A protein surface crowded with arginine, lysine and glutamate poses an awkward chemical problem: these long, flexible side chains are well solvated, so a binder must make up for the water it displaces from their charged tips while also fitting their hydrocarbon stems. The site considered here, formed by helices, strands and loops, is of this kind. The target is an FCP1 homology domain-containing protein from a viral metagenome, possibly just one domain of it.

Target sequence: MEAIVRSKHTGMTIYVDVDRTLCTFKHVNGRKTAIPNRDVIARVNKLYDDGNTIVIYTARGRTNGKGYKELTERQLEEWGVLYHSIDYDKPLWDLLIDDKVINVYHWMQGMELPDVNMETPNASQEL

Starting minibinder, 77 residues: GIEVEVTLFARDANGNTTRTAPKEYDVDSDEFEDGVEEVFEAGRNPDDFFVLLKIGEVLELAEDAEELLEMARELRQ

Computed backbone of the complex, before any changes:
């Protein structure tokens, strides 16, 4: 019955950022260069394989010149990211406070994804 | 030499984008320098095109001839 536990997160629509999420940045040849985050990519690909809809969600192109969409699509292909669509309309914000979110670094450190498909009563939180 | 993979994108006034097949060059070669000159001479407006370069596993954008040649110069170091 191991498969039931491994399918805990299925049938969801999941938005995934690119910069500082699917990649990190290093200076290569004097340029700030996106380097794929293989751990996060593998985790996202597993969510894809488990039957979730993966939407890439990026603010690229809001502050940069031409060609950013083409760069992004090529990078995702080269990095082997599995996804259904790309939403380029992500706003530029400094902080998001929301209940259906996980910080990618906490996820890498072992925090579990929230269970957004369950209604959770507040009645017994103090024990 | 260092080899780069170059894809040229051209965008028209309506926002339609066309692209070339990716092609590999040695960044030190006359073919690379001649190709850069031909692309920028053929371009009637610097906003009409941009170049995607792959250097090993790294992808970069160059939006004009100066940027492309600067990248080539940096790679030679």
């Amino acid at each position: 019955m191991e498969a039931i536990v491994r399918s805990k997160h299925t049938g969801m629509t999941i938005y995934v950022d690119v910069d500082r999420t699917l990649c990190t940045f290093k200076h290569v040849n004097g340029r700030k260069t996106a380097i794929p985050n293989r751990d996060v990519i593998a985790r996202v690909n597993k969510l894809y394989d488990d039957g979730n809809t993966i939407v890439i969600y990026t603010a690229r192109g809001r502050t940069n010149g031409k060609g950013y969409k083409e760069l992004t699509e090529r990078q995702l292909e080269e990095w082997g990211v599995l996804y259904h669509s790309i939403d380029y309309d992500k706003p530029l914000w400094d902080l998001l406070i929301d209940d259906k979110v996980i910080n990618v670094y906490h996820w890498m450190q072992g925090m579990e994804l929230p269970d957004v498909n369950m209604e959770t009563p507040n009645a017994s939180q103090e024990l | 030499g260092i080899e780069v993979e170059v894809t040229l994108f051209a965008r028209d006034a309506n926002g339609n984008t066309t692209r070339t097949a990716p092609k590999e060059y040695d960044v030190d070669s006359d073919e690379f320098e001649d190709g850069v000159e031909e692309v920028f001479e053929a371009g009637r407006n610097p906003d009409d095109f941009f170049v995607l370069l792959k250097i090993g596993e790294v992808l970069e954008l160059a939006e004009d001839a100066e940027e492309l040649l600067e990248m080539a110069r940096e790679l030679r170091q």

All complex structures here are predictions, and every effect on binding is computed from them rather than measured. Each mutant is made from the best design so far, called the working design, and compared with it. Replacements always refer to the binder.

The first mutant, E70Y in the binder's second helix, is inferior by the score. It trades a carboxylate for an aromatic ring, but neither the starting design nor the mutant can be placed reliably on the target, so no contacts explain the difference.

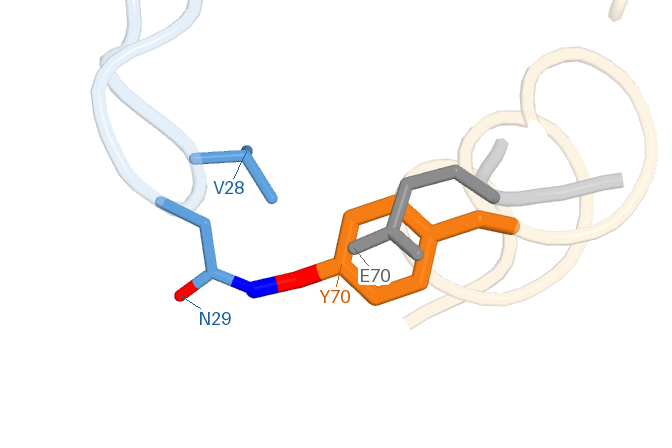
E70Y near target V28 and N29, with the old binder laid onto the new pose; in close-ups the old side chain is gray, the new one orange and target residues blue. Throughout, dashed lines are the polar contacts of just the one model drawn; the description keeps to bonds found in a majority of the models.

L52I, in the fourth strand, is favored by the calculation. The binder now takes up a credible position, with I52 resting against target E70 and L71. Isoleucine branches at its beta carbon and suits strands, so it may steady this one while offering a compact nonpolar surface. The mutant becomes the working design.

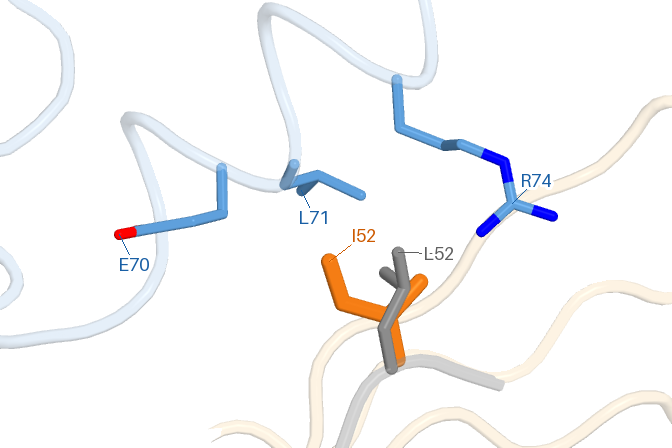
L52I with target E70, L71 and R74.

F50H, on the same strand, is strongly disfavored. F50 lies across target K66, G67 and E70, and with histidine there the binding mode becomes uncertain. Glycine has no side chain and leaves room for a flat ring, which the smaller, more polar imidazole probably covers less well.

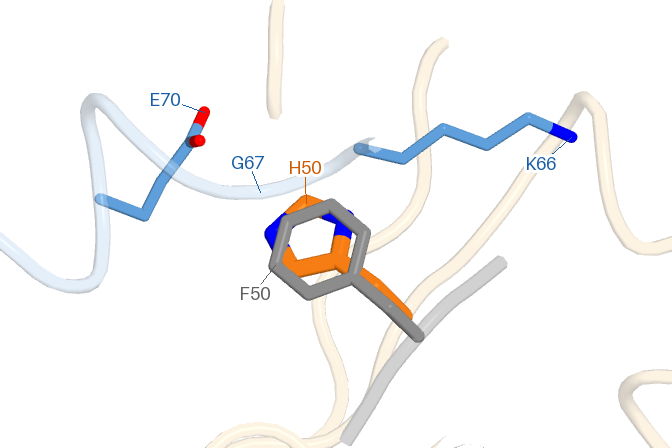
F50H with target K66, G67 and E70.

The I52F mutant is far inferior by the score. Isoleucine's fit against target E70 and L71 gives way to a complex with no dependable arrangement. Since leucine also fails to give one, shape seems to matter here beyond hydrophobicity alone.

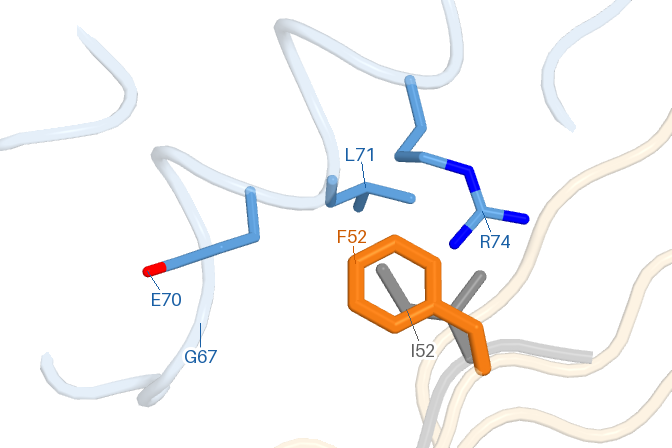
I52F with target G67, E70, L71 and R74.

Together, F50I, L61I and E63A are heavily disfavored by the calculation. In the working design, F50 covers target K66, G67 and E70, L61 in the fifth strand meets G67 and Y68, and the loop residue E63 leans on K66. The mutant has no well-defined placement. All three replacements alter the cover over one small patch, and their effects cannot be separated.

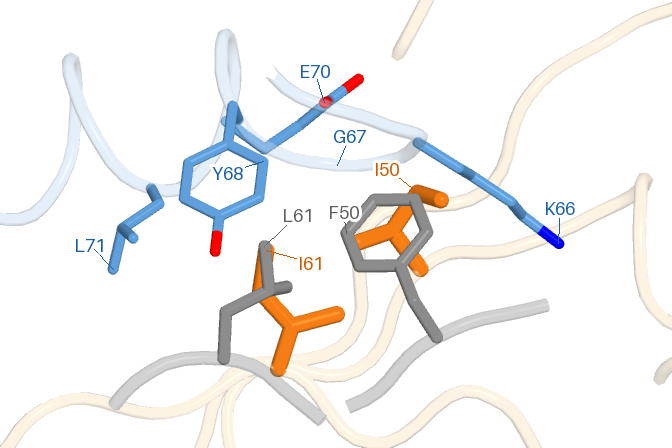
L61I and F50I with target K66, G67, Y68, E70 and L71.

Two loop replacements, P46E and E63Q, give a mutant that is superior by the score. The backbone of P46 hydrogen-bonds to target K66, whereas E46 makes no lasting contact. Position 63 goes from simply touching K66 to hydrogen-bonding with it, both through its own backbone and to the lysine's backbone. An amide can donate as well as accept hydrogen bonds, which may help, though neither replacement is tested alone. Both are carried forward.

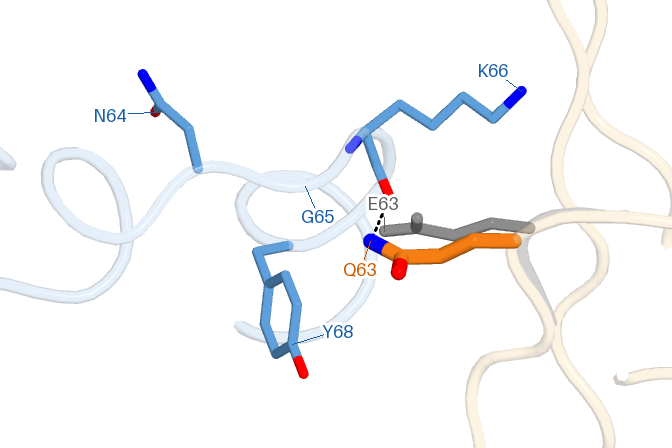
E63Q with target N64, G65, K66 and Y68.

M71L, in the second helix, leaves the score essentially level. Leucine sits against target R31 as methionine does, suggesting that either nonpolar side chain can serve. Binder E74 picks up a hydrogen bond to target N29 without a clear benefit, and M71 stays.

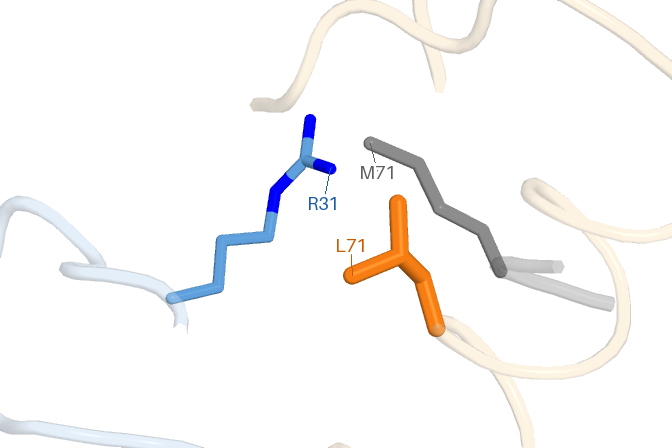
M71L with target R31.

The calculation is likewise indifferent to M71F. The ring reaches target V28 and T33 in addition to R31. Elsewhere, the backbones of binder L59 and L61 gain hydrogen bonds to target Q75 and R31 respectively, and binder L75 meets target V28. However, binder E60 loses its hydrogen bond to target T33, and binder E74 its salt bridge to R31. Gains and losses apparently cancel, and the working design is unchanged.

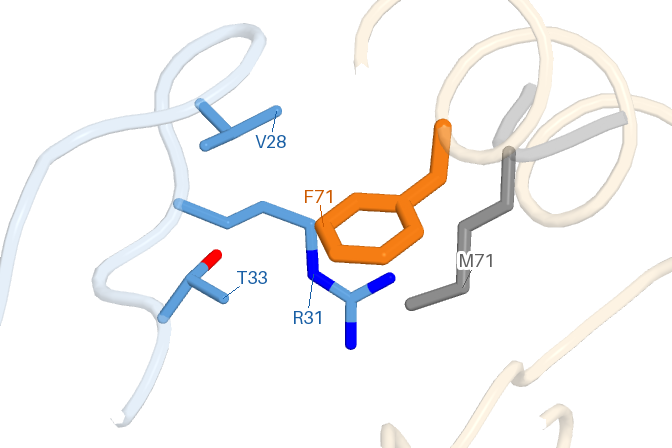
M71F with target V28, R31 and T33, the old binder laid onto the new pose.

A mutant combining R19K, K54A and L61G is markedly inferior by the score. R19, in the second strand, sits near the like charge of target R74, and lysine keeps that charge. K54, in the fourth strand, packs and forms a salt bridge with target E78, while L61 covers target G67, Y68 and L71. The mutant no longer docks convincingly. Removing two interface side chains and putting a flexible glycine in a strand could each contribute.

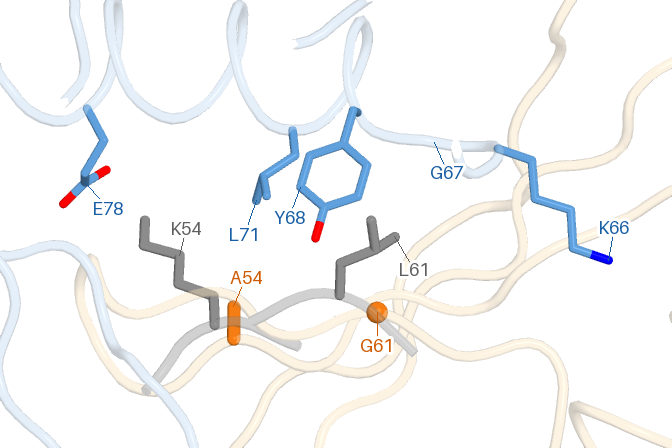
L61G and K54A with target K66, G67, Y68, L71 and E78, the mutant laid onto the earlier design's pose.

The calculation strongly disfavors I52E with Q63H. I52 nestles among target E70, L71 and R74, and Q63 hydrogen-bonds with target K66; after the replacements, the binder's position is unresolved. Glutamate at 52 would put a charge beside a leucine and another carboxylate, a plausible cost despite the nearby arginine, but histidine may share the blame.

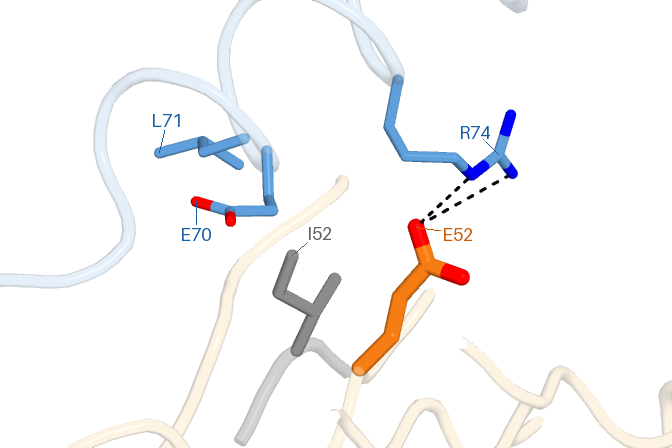
I52E with target E70, L71 and R74.

F9Y, D48E and E57D are favored as a set. In the first strand, Y9 keeps phenylalanine's contact with target E70 and adds a hydrogen bond to target R74, as its hydroxyl allows. E48, in the fourth strand, still touches target K66 but lacks the salt bridge of D48. The shorter loop residue D57 retains the salt bridge to target R38, and adds packing against P36 and a backbone hydrogen bond to W79. The new contacts plausibly outweigh the lost one, and all three replacements enter the working design.

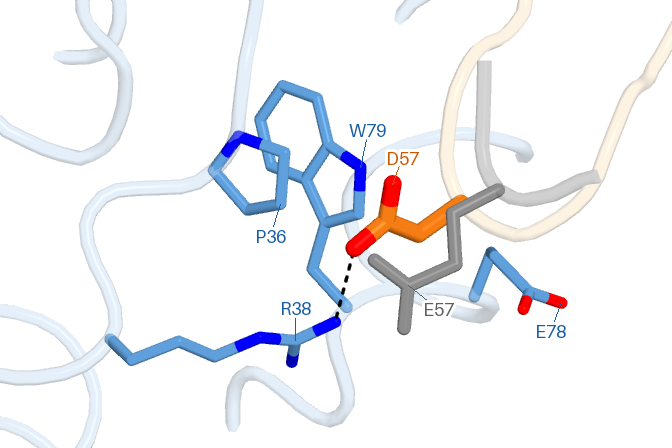
E57D with target P36, R38, E78 and W79.

D57N with L59Y is far inferior by the score. The neutral N57 gives up the contacts with target P36, R38 and W79 and touches only E78. In the fifth strand, Y59 lies against target R74, Q75 and E78 as leucine does, but without the backbone hydrogen bond to Q75. The Y9 hydrogen bond and the packing of K54 on target E78 also go. Lost charge, added bulk or both may be responsible.

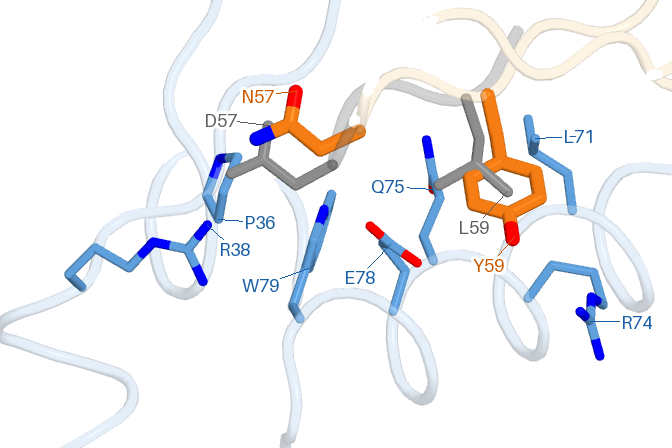
L59Y and D57N with target P36, R38, L71, R74, Q75, E78 and W79.

Pairing F50Y with L59Y is also sharply disfavored. Y50 keeps phenylalanine's neighbors, but Y59 loses target Q75 altogether. D57 leaves target P36 and R38 and ends up near the like charge of E78, on which K54 no longer packs. Q63 regains hydrogen bonds to target K66 that have lapsed in the working design. Both mutants containing Y59 disturb this end of the interface, which suggests the ring is too large, although it is never tested alone.

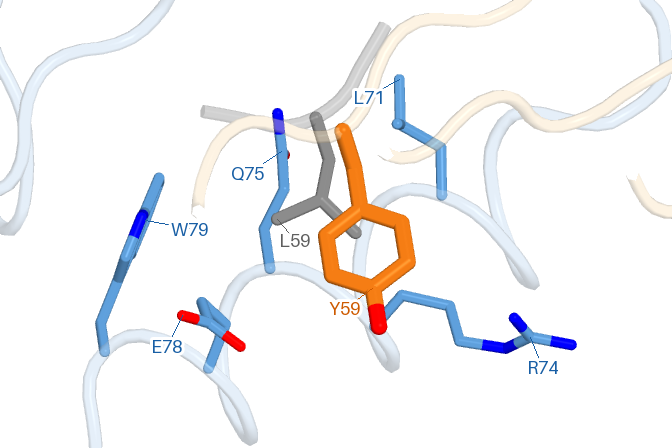
L59Y with target L71, R74, Q75, E78 and W79.

By the score, T17D in the second strand is much inferior. Neither residue holds a consistent contact with the target; elsewhere Q63 gains a hydrogen bond to the backbone of target K66, and D57 slips off target P36. These small shifts do not explain so large a drop. Aspartate's poorer strand preference is one possible cause.

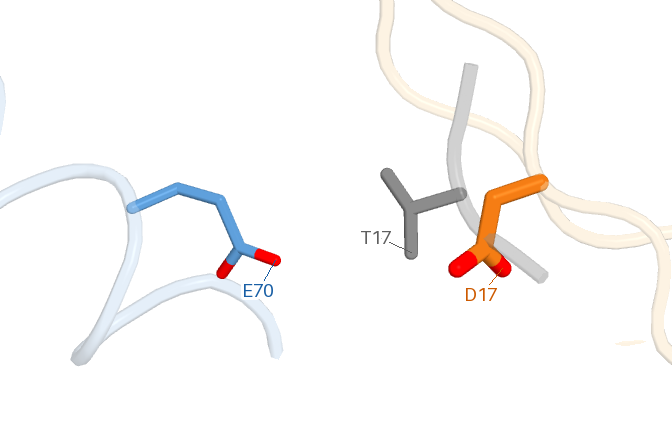
T17D with target E70.

G56D, M71L and E74D together are neither favored nor disfavored. Loop position 56 only grazes target E78 with either residue, and binder position 71 stays against target R31. In the second helix, D74 keeps glutamate's packing and hydrogen bond with target N29 but no longer reaches V28. Little changes at the interface, and none of the three is kept.

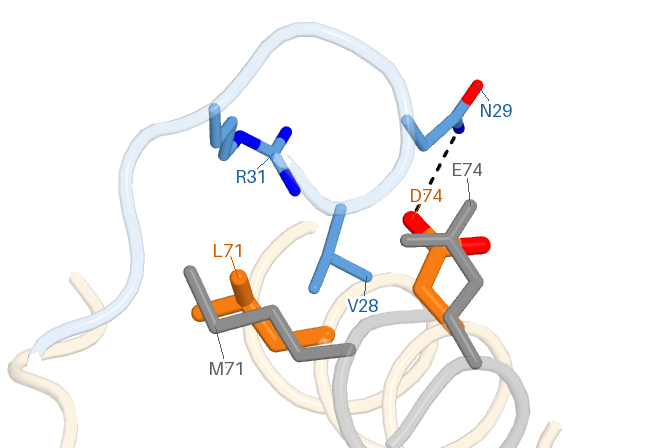
E74D and M71L with target V28, N29 and R31.

E60M with E74D is superior by the score. In the fifth strand, the hydrogen bond from E60 to target T33 is exchanged for methionine packing against target R31. D74 now also packs on R31 and forms a salt bridge with it, while its backbone hydrogen-bonds to target N29. The arginine thus gets both nonpolar cover and a countercharge. E74D brings no net gain in the previous combination, so the benefit may depend on M60. Both are retained.

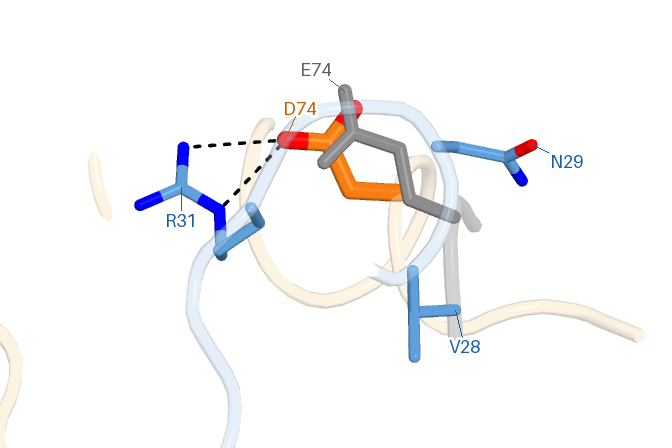
E74D with target V28, N29 and R31.

F50H, made on this working design, is strongly disfavored by the calculation. This time the complex stays defined: H50 touches target G67 and E70 and hydrogen-bonds to E70, but loses K66. The hydrogen bonds from Y9 to target R74 and from the F49 backbone to target K66 disappear too. One new polar contact apparently cannot replace the broader cover of phenylalanine.

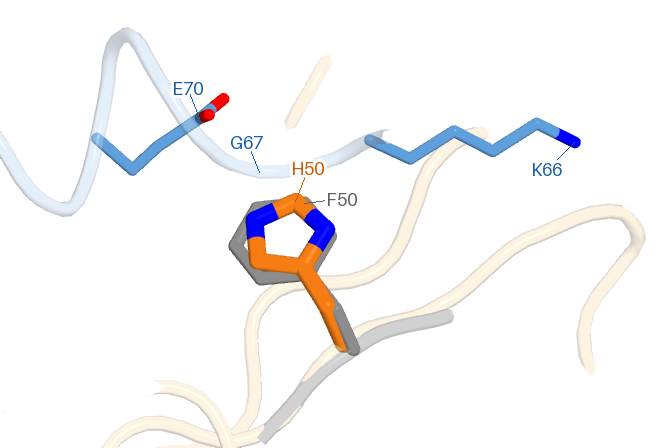
F50H with target K66, G67 and E70.

The best design overall is therefore the one completed by E60M and E74D, which also carries F9Y, P46E, D48E, L52I, E57D and E63Q. It is far superior to the start by the score, and its interface is predicted with confidence.

Final sequence: GIEVEVTLYARDANGNTTRTAPKEYDVDSDEFEDGVEEVFEAGRNEDEFFVILKIGDVLMLAQDAEELLEMARDLRQ

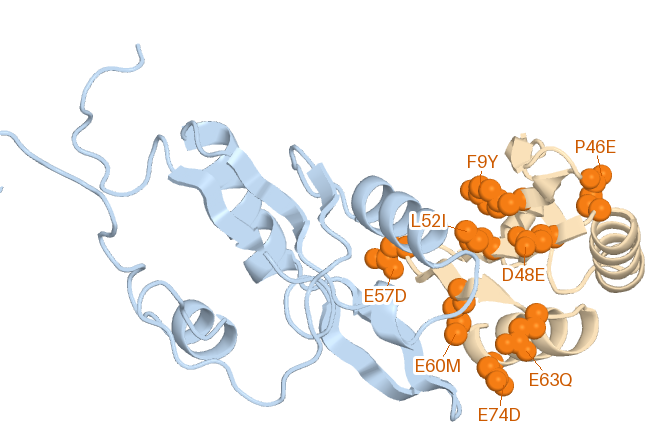
The whole final complex, with the target pale blue, the binder pale orange and side chains that differ from the start as orange spheres.

The predictions favor a nonpolar center on the binder's fourth and fifth strands. The best-supported choices, each tested by single replacements, are phenylalanine at 50, over target K66, G67 and E70, and isoleucine at 52, against target E70 and L71. Beside them, L61 covers target G67 and L71, and L59 fits along target R74, Q75 and E78, though the evidence for these leucines comes from combined mutants.

Around that center, the favored design pairs charges: binder K54 with target E78, D57 with target R38, D74 with target R31, and the untested E5 with target R74, which also receives the Y9 hydrogen bond. M60 and M71 give nonpolar cover to target R31, and position 71 tolerates leucine or phenylalanine. The calculation argues against histidine at 50, leucine or phenylalanine at 52, and aspartate at 17, even though that position has no steady contact with the target. Less certainly, it argues against a charge at 52, tyrosine at 59, and stripping away the side chains at 54 and 61 or the charge at 57.